A binder for this site must fit a surface that mixes positive charges, negative charges and aromatic rings. The target is a DnaJ domain-containing protein from Bacilli, possibly just one domain of it, and the binder is a 76-residue helical minibinder. All structures and effects on binding described here are computed, and none has been tested experimentally.

Target sequence: MNNTEFYDRLGVSKNASPDEIKKAYRKLSKKYHPDINKDPGAEDKYKEVQEAYETLSDPQKRSAYYQYGPA

Starting binder: MSIEREKELNRERYEELEREMMSIHRRLQRRIAAGQMSRAEIKRTKEEINRYFDERLDLQDENQRLDREEARLRSQ

A model of the two together, with the target as the first chain:
Amino acid sequence: MNNTEFYDRLGVSKNASPDEIKKAYRKLSKKYHPDINKDPGAEDKYKEVQEAYETLSDPQKRSAYYQYGPA
Amino acid sequence: MSIEREKELNRERYEELEREMMSIHRRLQRRIAAGQMSRAEIKRTKEEINRYFDERLDLQDENQRLDREEARLRSQ
Repeated sequence: MNNTEFYDRLGVSKNASPDEIKKAYRKLSKKYHPDINKDPGAEDKYKEVQEAYETLSDPQKRSAYYQYGPA
Repeated sequence: MSIEREKELNRERYEELEREMMSIHRRLQRRIAAGQMSRAEIKRTKEEINRYFDERLDLQDENQRLDREEARLRSQ
């Protein structure tokens, strides 16, 4: 319901440091990369992880997400 | 050197690393299927792929920084 969706996708807290976010992103991206992982749903998970990282890795976008949530 | 030129060089390097990473991955999968790799060899190769991935991430982060610098300069 609230603004934790992207954090939940990466498995990190709302207080996660940039390094923690980057480390989580690396782990999940490698796990679900569609050329590496052919399991059903891997591509969708990969896209979800990419979306979360695009927002949370940019301080300005992260601040806006904290206040307003995903658009 | 312009910000646009730096971003283009970074995109070219990103694409090069992606191609190299995928070539290594495809070779790994073929050798696993053929029974030609030990667990230790597989682990070392996956670590190499991870290093390519980390460099690609660094290039994306740098171009995001350059985008912000470009926007800052336009607002002057």

On the binder's first helix, Met22 and His25 meet the target's loop at Asp35 and Ile36. On its second, Phe53 and Leu57 rest against the target's stretch from Tyr25 to His33, Asp54 pairs with target Arg26 and Lys30, and Asp61 pairs with target Lys22. Every mutation is made in the binder, on the best design so far.

## Variant 1

Is predicted binding gained or reduced with Asp61→Lys?

Result: Reduced. Asp61 forms a salt bridge with target Lys22, and the variant has no reliable pose. Reversing the charge probably turns attraction into repulsion. The starting design stays.

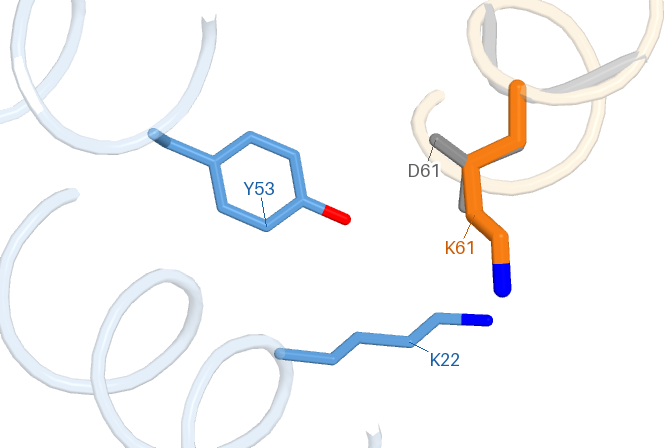
Asp61→Lys laid onto the earlier pose near target Lys22 and Tyr53, with the old side chain gray, the new one orange and target residues blue. Here and below, any dashes link polar atoms that lie close in one sampled model; some don't hold up in repeat predictions, and the text doesn't count them.

## Variant 2

Rank Met21→Gln + Phe53→Leu + Asp58→Asn + Asp61→Trp against the starting design: which is predicted to bind more strongly?

Result: The starting design, which is kept. The variant's placement is uncertain. Binder Met21 and Asp58 make little contact to begin with, so likelier causes are losing Phe53's ring against target Ser29, Lys30 and His33, or Asp61's salt bridge.

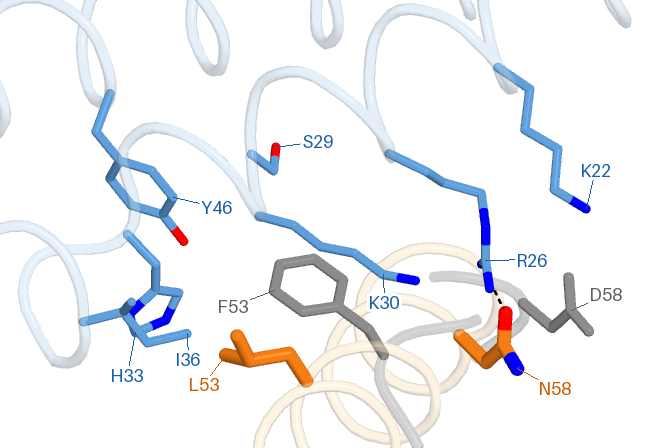
Phe53→Leu and Asp58→Asn, with target Lys22, Arg26, Lys30 and His33.

## Variant 3

Could you tell me whether Gln64→Arg improves predicted affinity?

Result: Yes, it improves. On the second helix, Gln64 only grazes target Ser57. The longer, positive arginine forms a salt bridge with target Glu54, hydrogen-bonds to target Tyr25 and lies against target Tyr53. Binder Leu57, Asp61 and Arg68 also gain packing on target Ser29, Tyr53 and Asp58, respectively, suggesting that the helix seats more fully. Arg64 is carried forward.

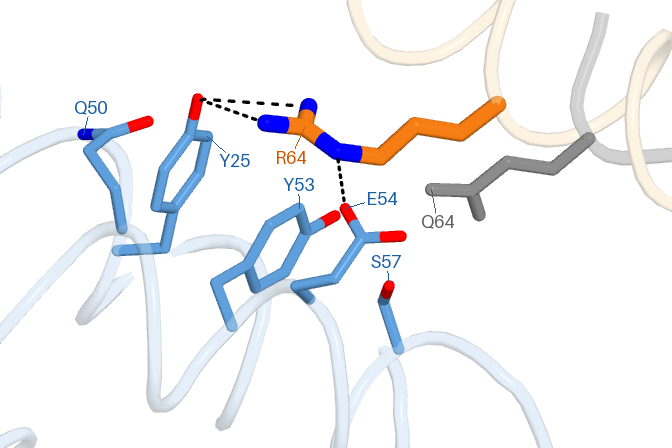
Gln64→Arg among target Tyr25, Tyr53, Glu54 and Ser57.

## Variant 4

What's the predicted verdict on Glu18→Asp + Phe53→Leu + Arg56→Lys + Arg64→Tyr?

Result: Unfavorable, with weaker binding. Tyr64 packs against target Tyr53 and Glu54 and hydrogen-bonds to target Gln50, but gives up arginine's salt bridge and its bond to target Tyr25. Leu53 misses target Ile36, which Phe53 reaches, and binder Met22, His25 and Asn50 lose contacts. Lys56 gains a salt bridge with target Asp35, while Asp18 keeps a like charge nearby. The losses seem to outweigh the gains, and the set is dropped.

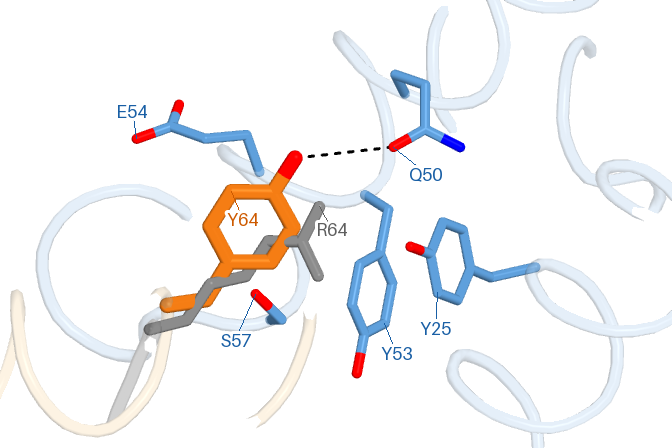
Arg64→Tyr with target Tyr25, Gln50, Tyr53 and Glu54.

## Variant 5

If Asp54→Val went into the binder, would the modelled complex be more or less stable?

Result: Much less stable. Asp54 bridges target Arg26 and Lys30, and no dependable pose emerges with valine. A greasy, branched side chain cannot balance those charges, which probably explains the loss. Asp54 stays.

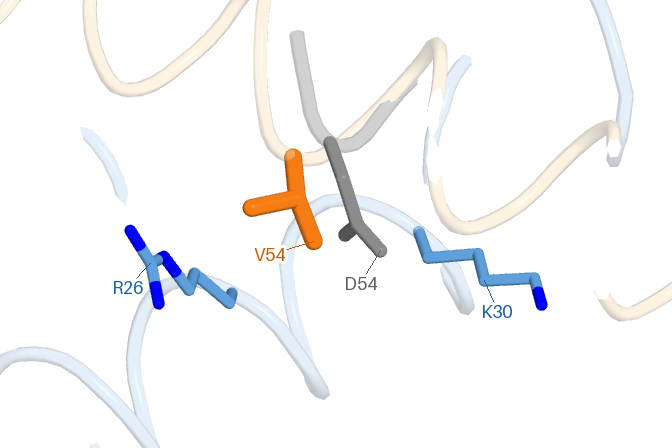
Asp54→Val beside target Arg26 and Lys30.

## Variant 6

Is predicted binding gained or reduced with Arg64→Val?

Result: Reduced. The variant cannot be placed with confidence. Valine presumably lacks the reach and charge to engage target Tyr25, Tyr53 and Glu54 as arginine does. Arg64 stays.

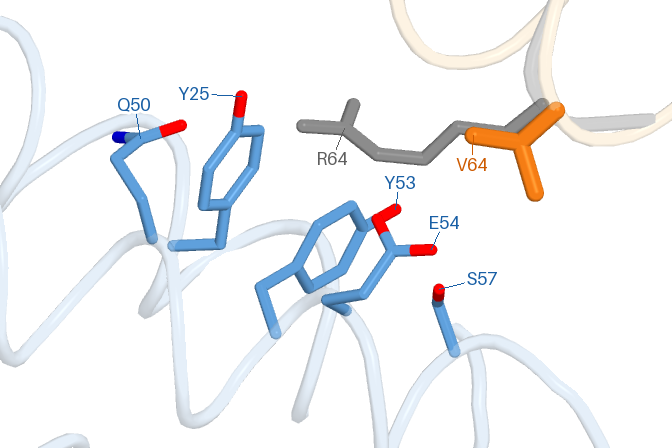
Arg64→Val laid onto the earlier pose, with target Tyr25, Tyr53 and Glu54.

## Variant 7

Rank Asp58→Leu against the best design so far: which is expected to bind more strongly?

Result: The best design so far, by a wide margin. Binder Asp58 has no steady contact at the start, but in the Arg64 design it forms a salt bridge with target Arg26. With leucine the pose is uncertain, probably because that pairing is gone. The aspartate is kept.

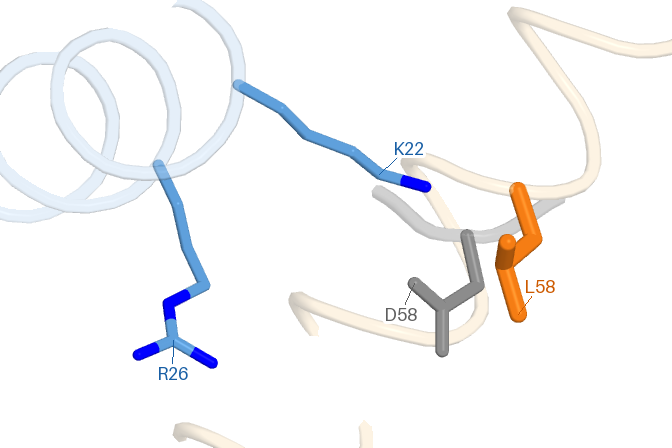
Asp58→Leu near target Lys22 and Arg26.

## Variant 8

Does Met22→Gln + Asn50→Asp + Phe53→Leu + Asp61→Leu improve predicted affinity?

Result: No, it drops sharply, and no reliable pose is found. Each replaced residue has a partner on the target: Met22 packs on Asp35, Asn50 hydrogen-bonds to Lys30, Phe53 covers Lys30, His33 and Ile36, and Asp61 now hydrogen-bonds to Tyr53. The blame cannot be apportioned, and none of the mutations is kept.

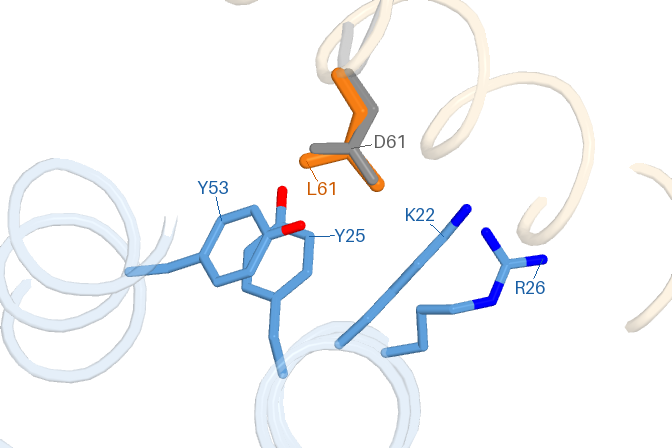
Asp61→Leu laid onto the earlier pose, with target Lys22, Arg26 and Tyr53.

## Variant 9

What's the predicted verdict on Glu18→Tyr + Phe53→Tyr + Arg56→Lys + Arg68→Leu?

Result: Unfavorable; binding weakens and the pose is unresolved. Tyrosine adds a hydroxyl to the packed ring at binder position 53, and leucine shortens the side chain that rests on target Asp58. Either could hurt, as could the changes near target Asp35 at binder positions 18 and 56. The set is discarded.

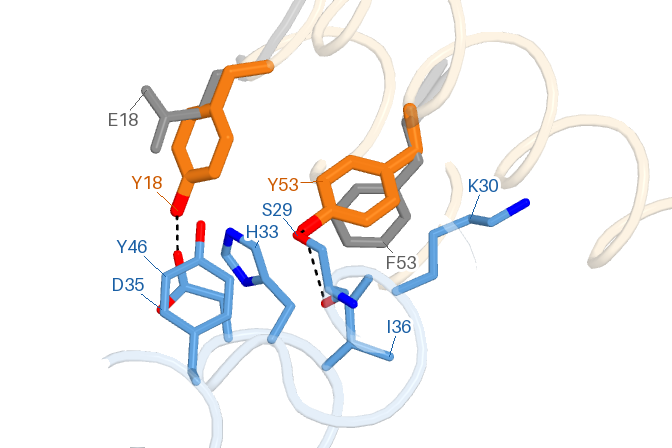
Phe53→Tyr and Glu18→Tyr with target Lys30, His33, Asp35 and Ile36.

## Variant 10

With Arg64→Trp, would the modelled complex be more or less stable?

Result: Less stable. Tryptophan packs against target Tyr53 and Glu54, but the salt bridge and the hydrogen bond to target Tyr25 disappear, and the binder shifts. Bulk apparently cannot replace arginine's polar interactions, so Arg64 remains.

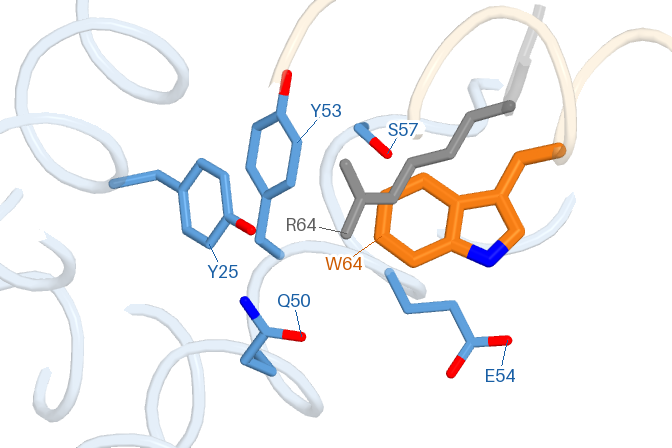
Arg64→Trp with target Tyr25, Tyr53 and Glu54.

## Variant 11

Is predicted binding gained or reduced with Phe53→Arg + Asp61→Arg + Arg64→Leu + Arg65→Lys?

Result: Greatly reduced, with no trustworthy pose. The new arginines would bring positive charge toward the target's basic helix, Leu64 cannot pair with target Glu54, and Lys65 retains a like charge near target Lys22. Repulsion and lost contacts plausibly combine. Nothing is carried forward.

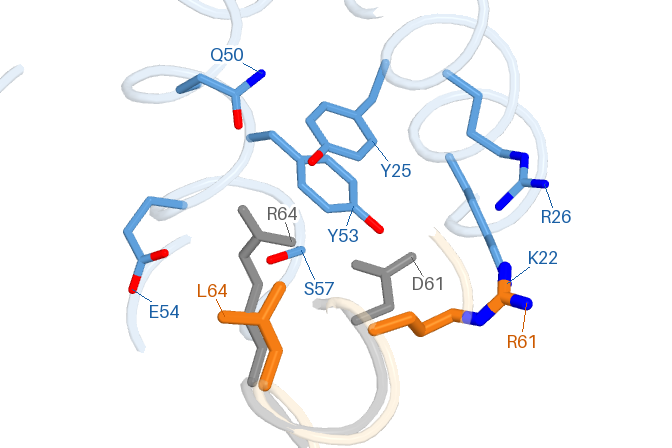
Arg64→Leu and Asp61→Arg laid onto the earlier pose, with target Lys22, Arg26, Tyr53 and Glu54.

## Variant 12

Rank Glu18→His + Met22→Lys + Asn50→Asp + Arg64→Ile against the best design so far: which is predicted to bind more strongly?

Result: The best design so far, by far, and it stays. Lys22 and Asp50 on the binder might seem to complement target Asp35 and Lys30, and His18 removes a like charge, yet no settled pose appears. Losing Arg64 is a reasonable suspect, given the single mutations there, though it is not isolated here.

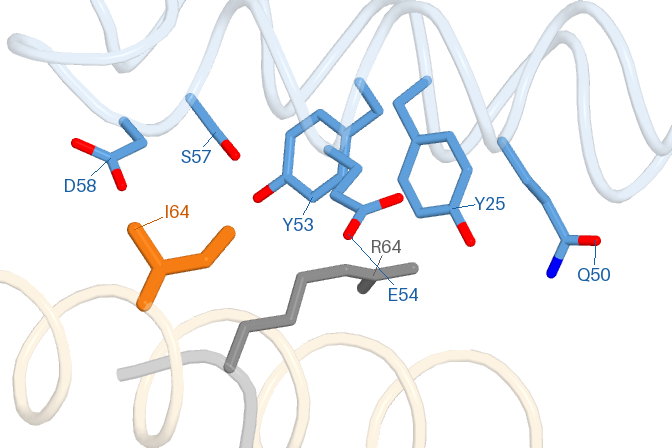
Arg64→Ile with target Tyr25, Tyr53 and Glu54.

## Variant 13

Can you tell me whether His25→Arg + Phe53→Gln + Asp54→Tyr + Arg68→Trp improves predicted affinity?

Result: No, it falls steeply, and the placement is uncertain. The set removes the binder's His25 and Phe53 rings from target Ile36, its Asp54 from target Arg26 and Lys30, and its Arg68 from target Asp58. Losing Asp54's charge may be enough, judging by variant 5. The set is dropped.

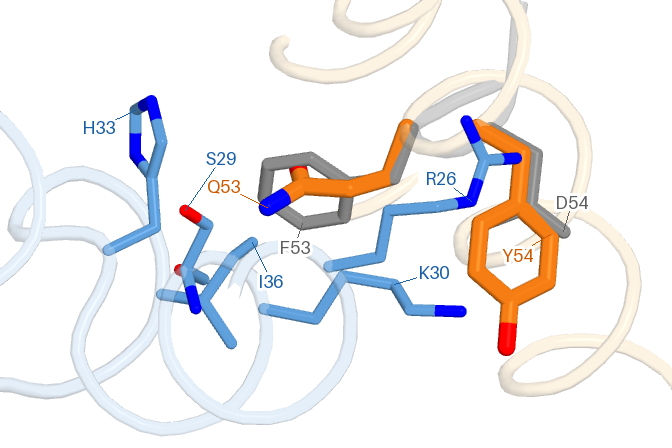
Phe53→Gln and Asp54→Tyr laid onto the earlier pose, with target Arg26, Lys30, His33 and Ile36.

## Variant 14

What's the predicted verdict on His25→Tyr + Ile32→Leu + Asn50→Ser + Leu57→Phe?

Result: Strongly favorable, with much better binding. The binder's new Tyr25 keeps the packing on target Ile36 and adds a hydrogen bond to its backbone. Phe57 retains leucine's contacts with target Arg26 and Ser29, trading target Tyr25 for Lys30. A flat ring may suit the long hydrocarbon stems of arginine and lysine. Ser50 preserves the hydrogen bond to target Lys30, and position 32 still makes no steady contact. The rings are plausible contributors, but credit belongs to the set, which is carried forward.

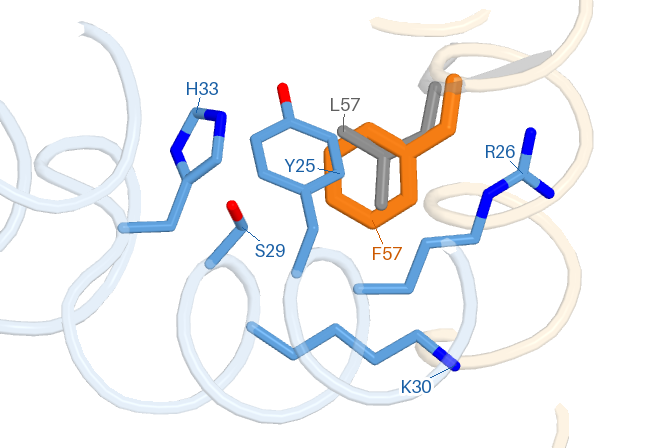
Leu57→Phe with target Tyr25, Arg26, Ser29 and Lys30.

## Variant 15

If Glu18→Ser went in, would the modelled complex be more or less stable?

Result: Much less stable. Serine removes a negative charge near target Asp35, which would ordinarily be expected to help. It makes no steady contact itself, and binder Met21 loses its packing on Asp35. These changes do not readily explain so large a drop. The best design so far keeps Glu18.

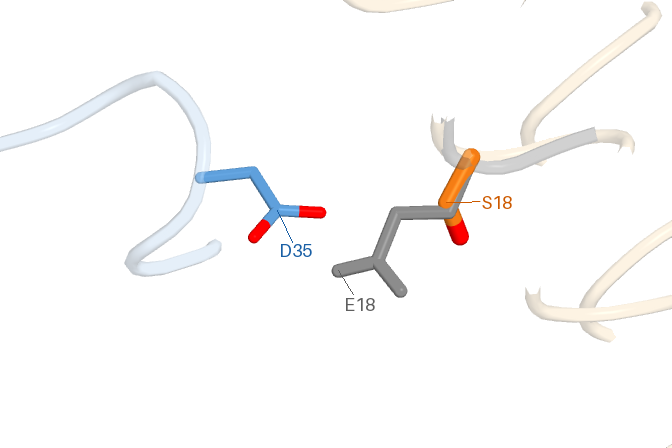
Glu18→Ser near target Asp35.

## Variant 16

Is predicted binding gained or reduced with Phe53→Ser + Asp54→Leu + Arg64→Thr + Arg68→Lys?

Result: Greatly reduced, and the pose is unreliable. Serine strips away Phe53's packing surface, while leucine and threonine cannot keep the salt bridges to target Lys30 and Glu54. These losses probably matter more than the conservative swap beside target Asp58. The set is discarded.

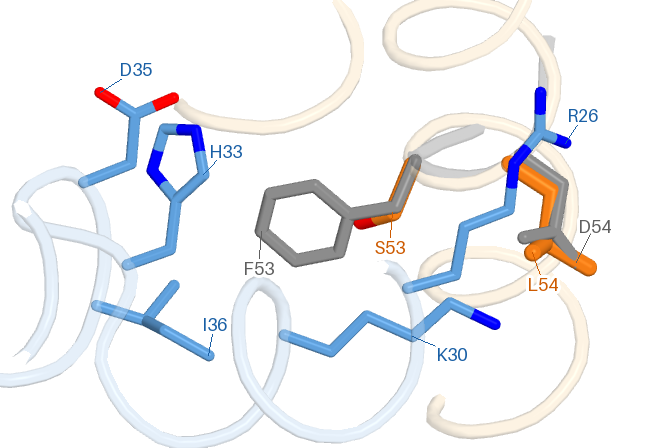
Phe53→Ser and Asp54→Leu laid onto the earlier pose, with target Arg26, Lys30, His33 and Ile36.

## Variant 17

Rank Glu4→Ala + Glu18→Ser + Tyr25→Phe + Arg56→Met against the best design so far: which is expected to bind more strongly?

Result: The variant appears stronger, and it is carried forward. Phe25 still packs on target Ile36 but loses the backbone hydrogen bond. Met56 gives up a salt bridge with target Asp35, Ser18 only brushes that residue, and binder Met21 again loses its packing there. Position 4 makes no steady contact either way.

The contacts do not explain the gain. Since Glu18→Ser alone is strongly unfavorable in the predictions, its effect seems to depend on the accompanying mutations, perhaps the removal of Arg56's opposite charge.

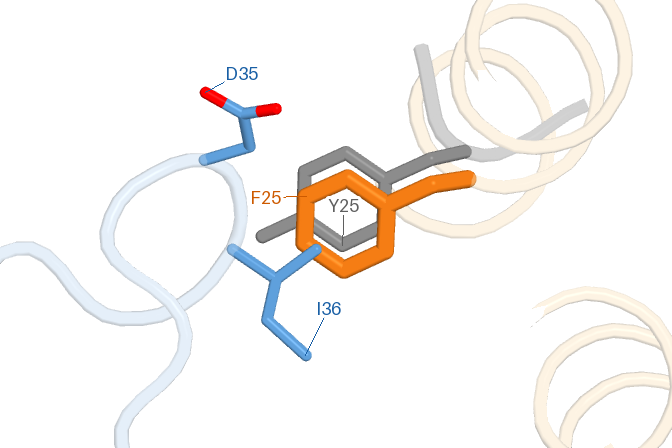
Tyr25→Phe beside target Asp35 and Ile36.

## Variant 18

Does Ser18→Thr + Met22→Leu + Phe53→Asn + Phe57→Trp improve predicted affinity?

Result: No, it drops sharply, with no convincing pose. Asparagine cannot match Phe53's coverage of target Lys30, His33 and Ile36, and tryptophan may crowd the space Phe57 fills. Binder positions 18 and 22 also change beside target Asp35, so the cause stays open. The set is dropped.

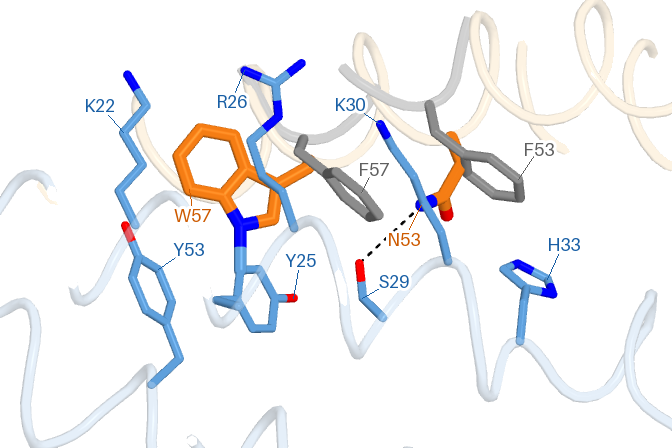
Phe57→Trp and Phe53→Asn with target Arg26, Ser29, Lys30 and His33.

## What the target wants

The best design overall is variant 17, which has a confidently modelled interface and is predicted to bind far better than the start. It carries Glu4→Ala + Glu18→Ser + His25→Phe + Ile32→Leu + Asn50→Ser + Arg56→Met + Leu57→Phe + Gln64→Arg.

Final binder: MSIAREKELNRERYEELSREMMSIFRRLQRRLAAGQMSRAEIKRTKEEISRYFDEMFDLQDENRRLDREEARLRSQ

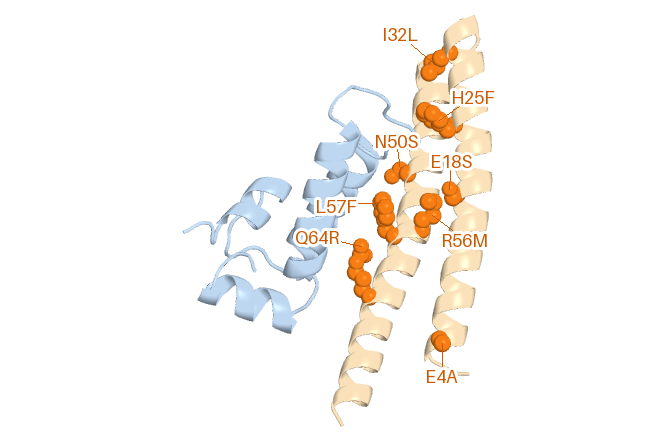
The final complex, with the target pale blue, the binder pale orange and side chains that differ from the start as orange spheres.

The predictions favor acidic side chains facing the target's basic helix. Binder Asp54 pairs with target Arg26 and Lys30, while binder Asp58 and Asp61 also pair with Arg26, and Asp61 hydrogen-bonds to target Tyr53. Further along, they favor arginine at binder position 64, whose length and charge suit target Tyr25, Tyr53 and Glu54. Binder Arg68 packs on target Asp58.

They also favor aromatic packing, with binder Phe53 and Phe57 covering the target from Arg26 to Ile36 and Phe25 meeting Ile36. Binder Met22 rests on target Asp35, and binder Ser50 hydrogen-bonds to target Lys30. The evidence for these positions comes only from combined mutations, although every set that replaces Phe53 fares worse.

The changes to avoid, by these predictions, are hydrophobic replacements for the binder's Asp54 or Asp58, a positive charge at 61, and uncharged side chains at 64. Near target Asp35, mutations are best judged together, since removing a like charge there does not by itself improve predicted binding.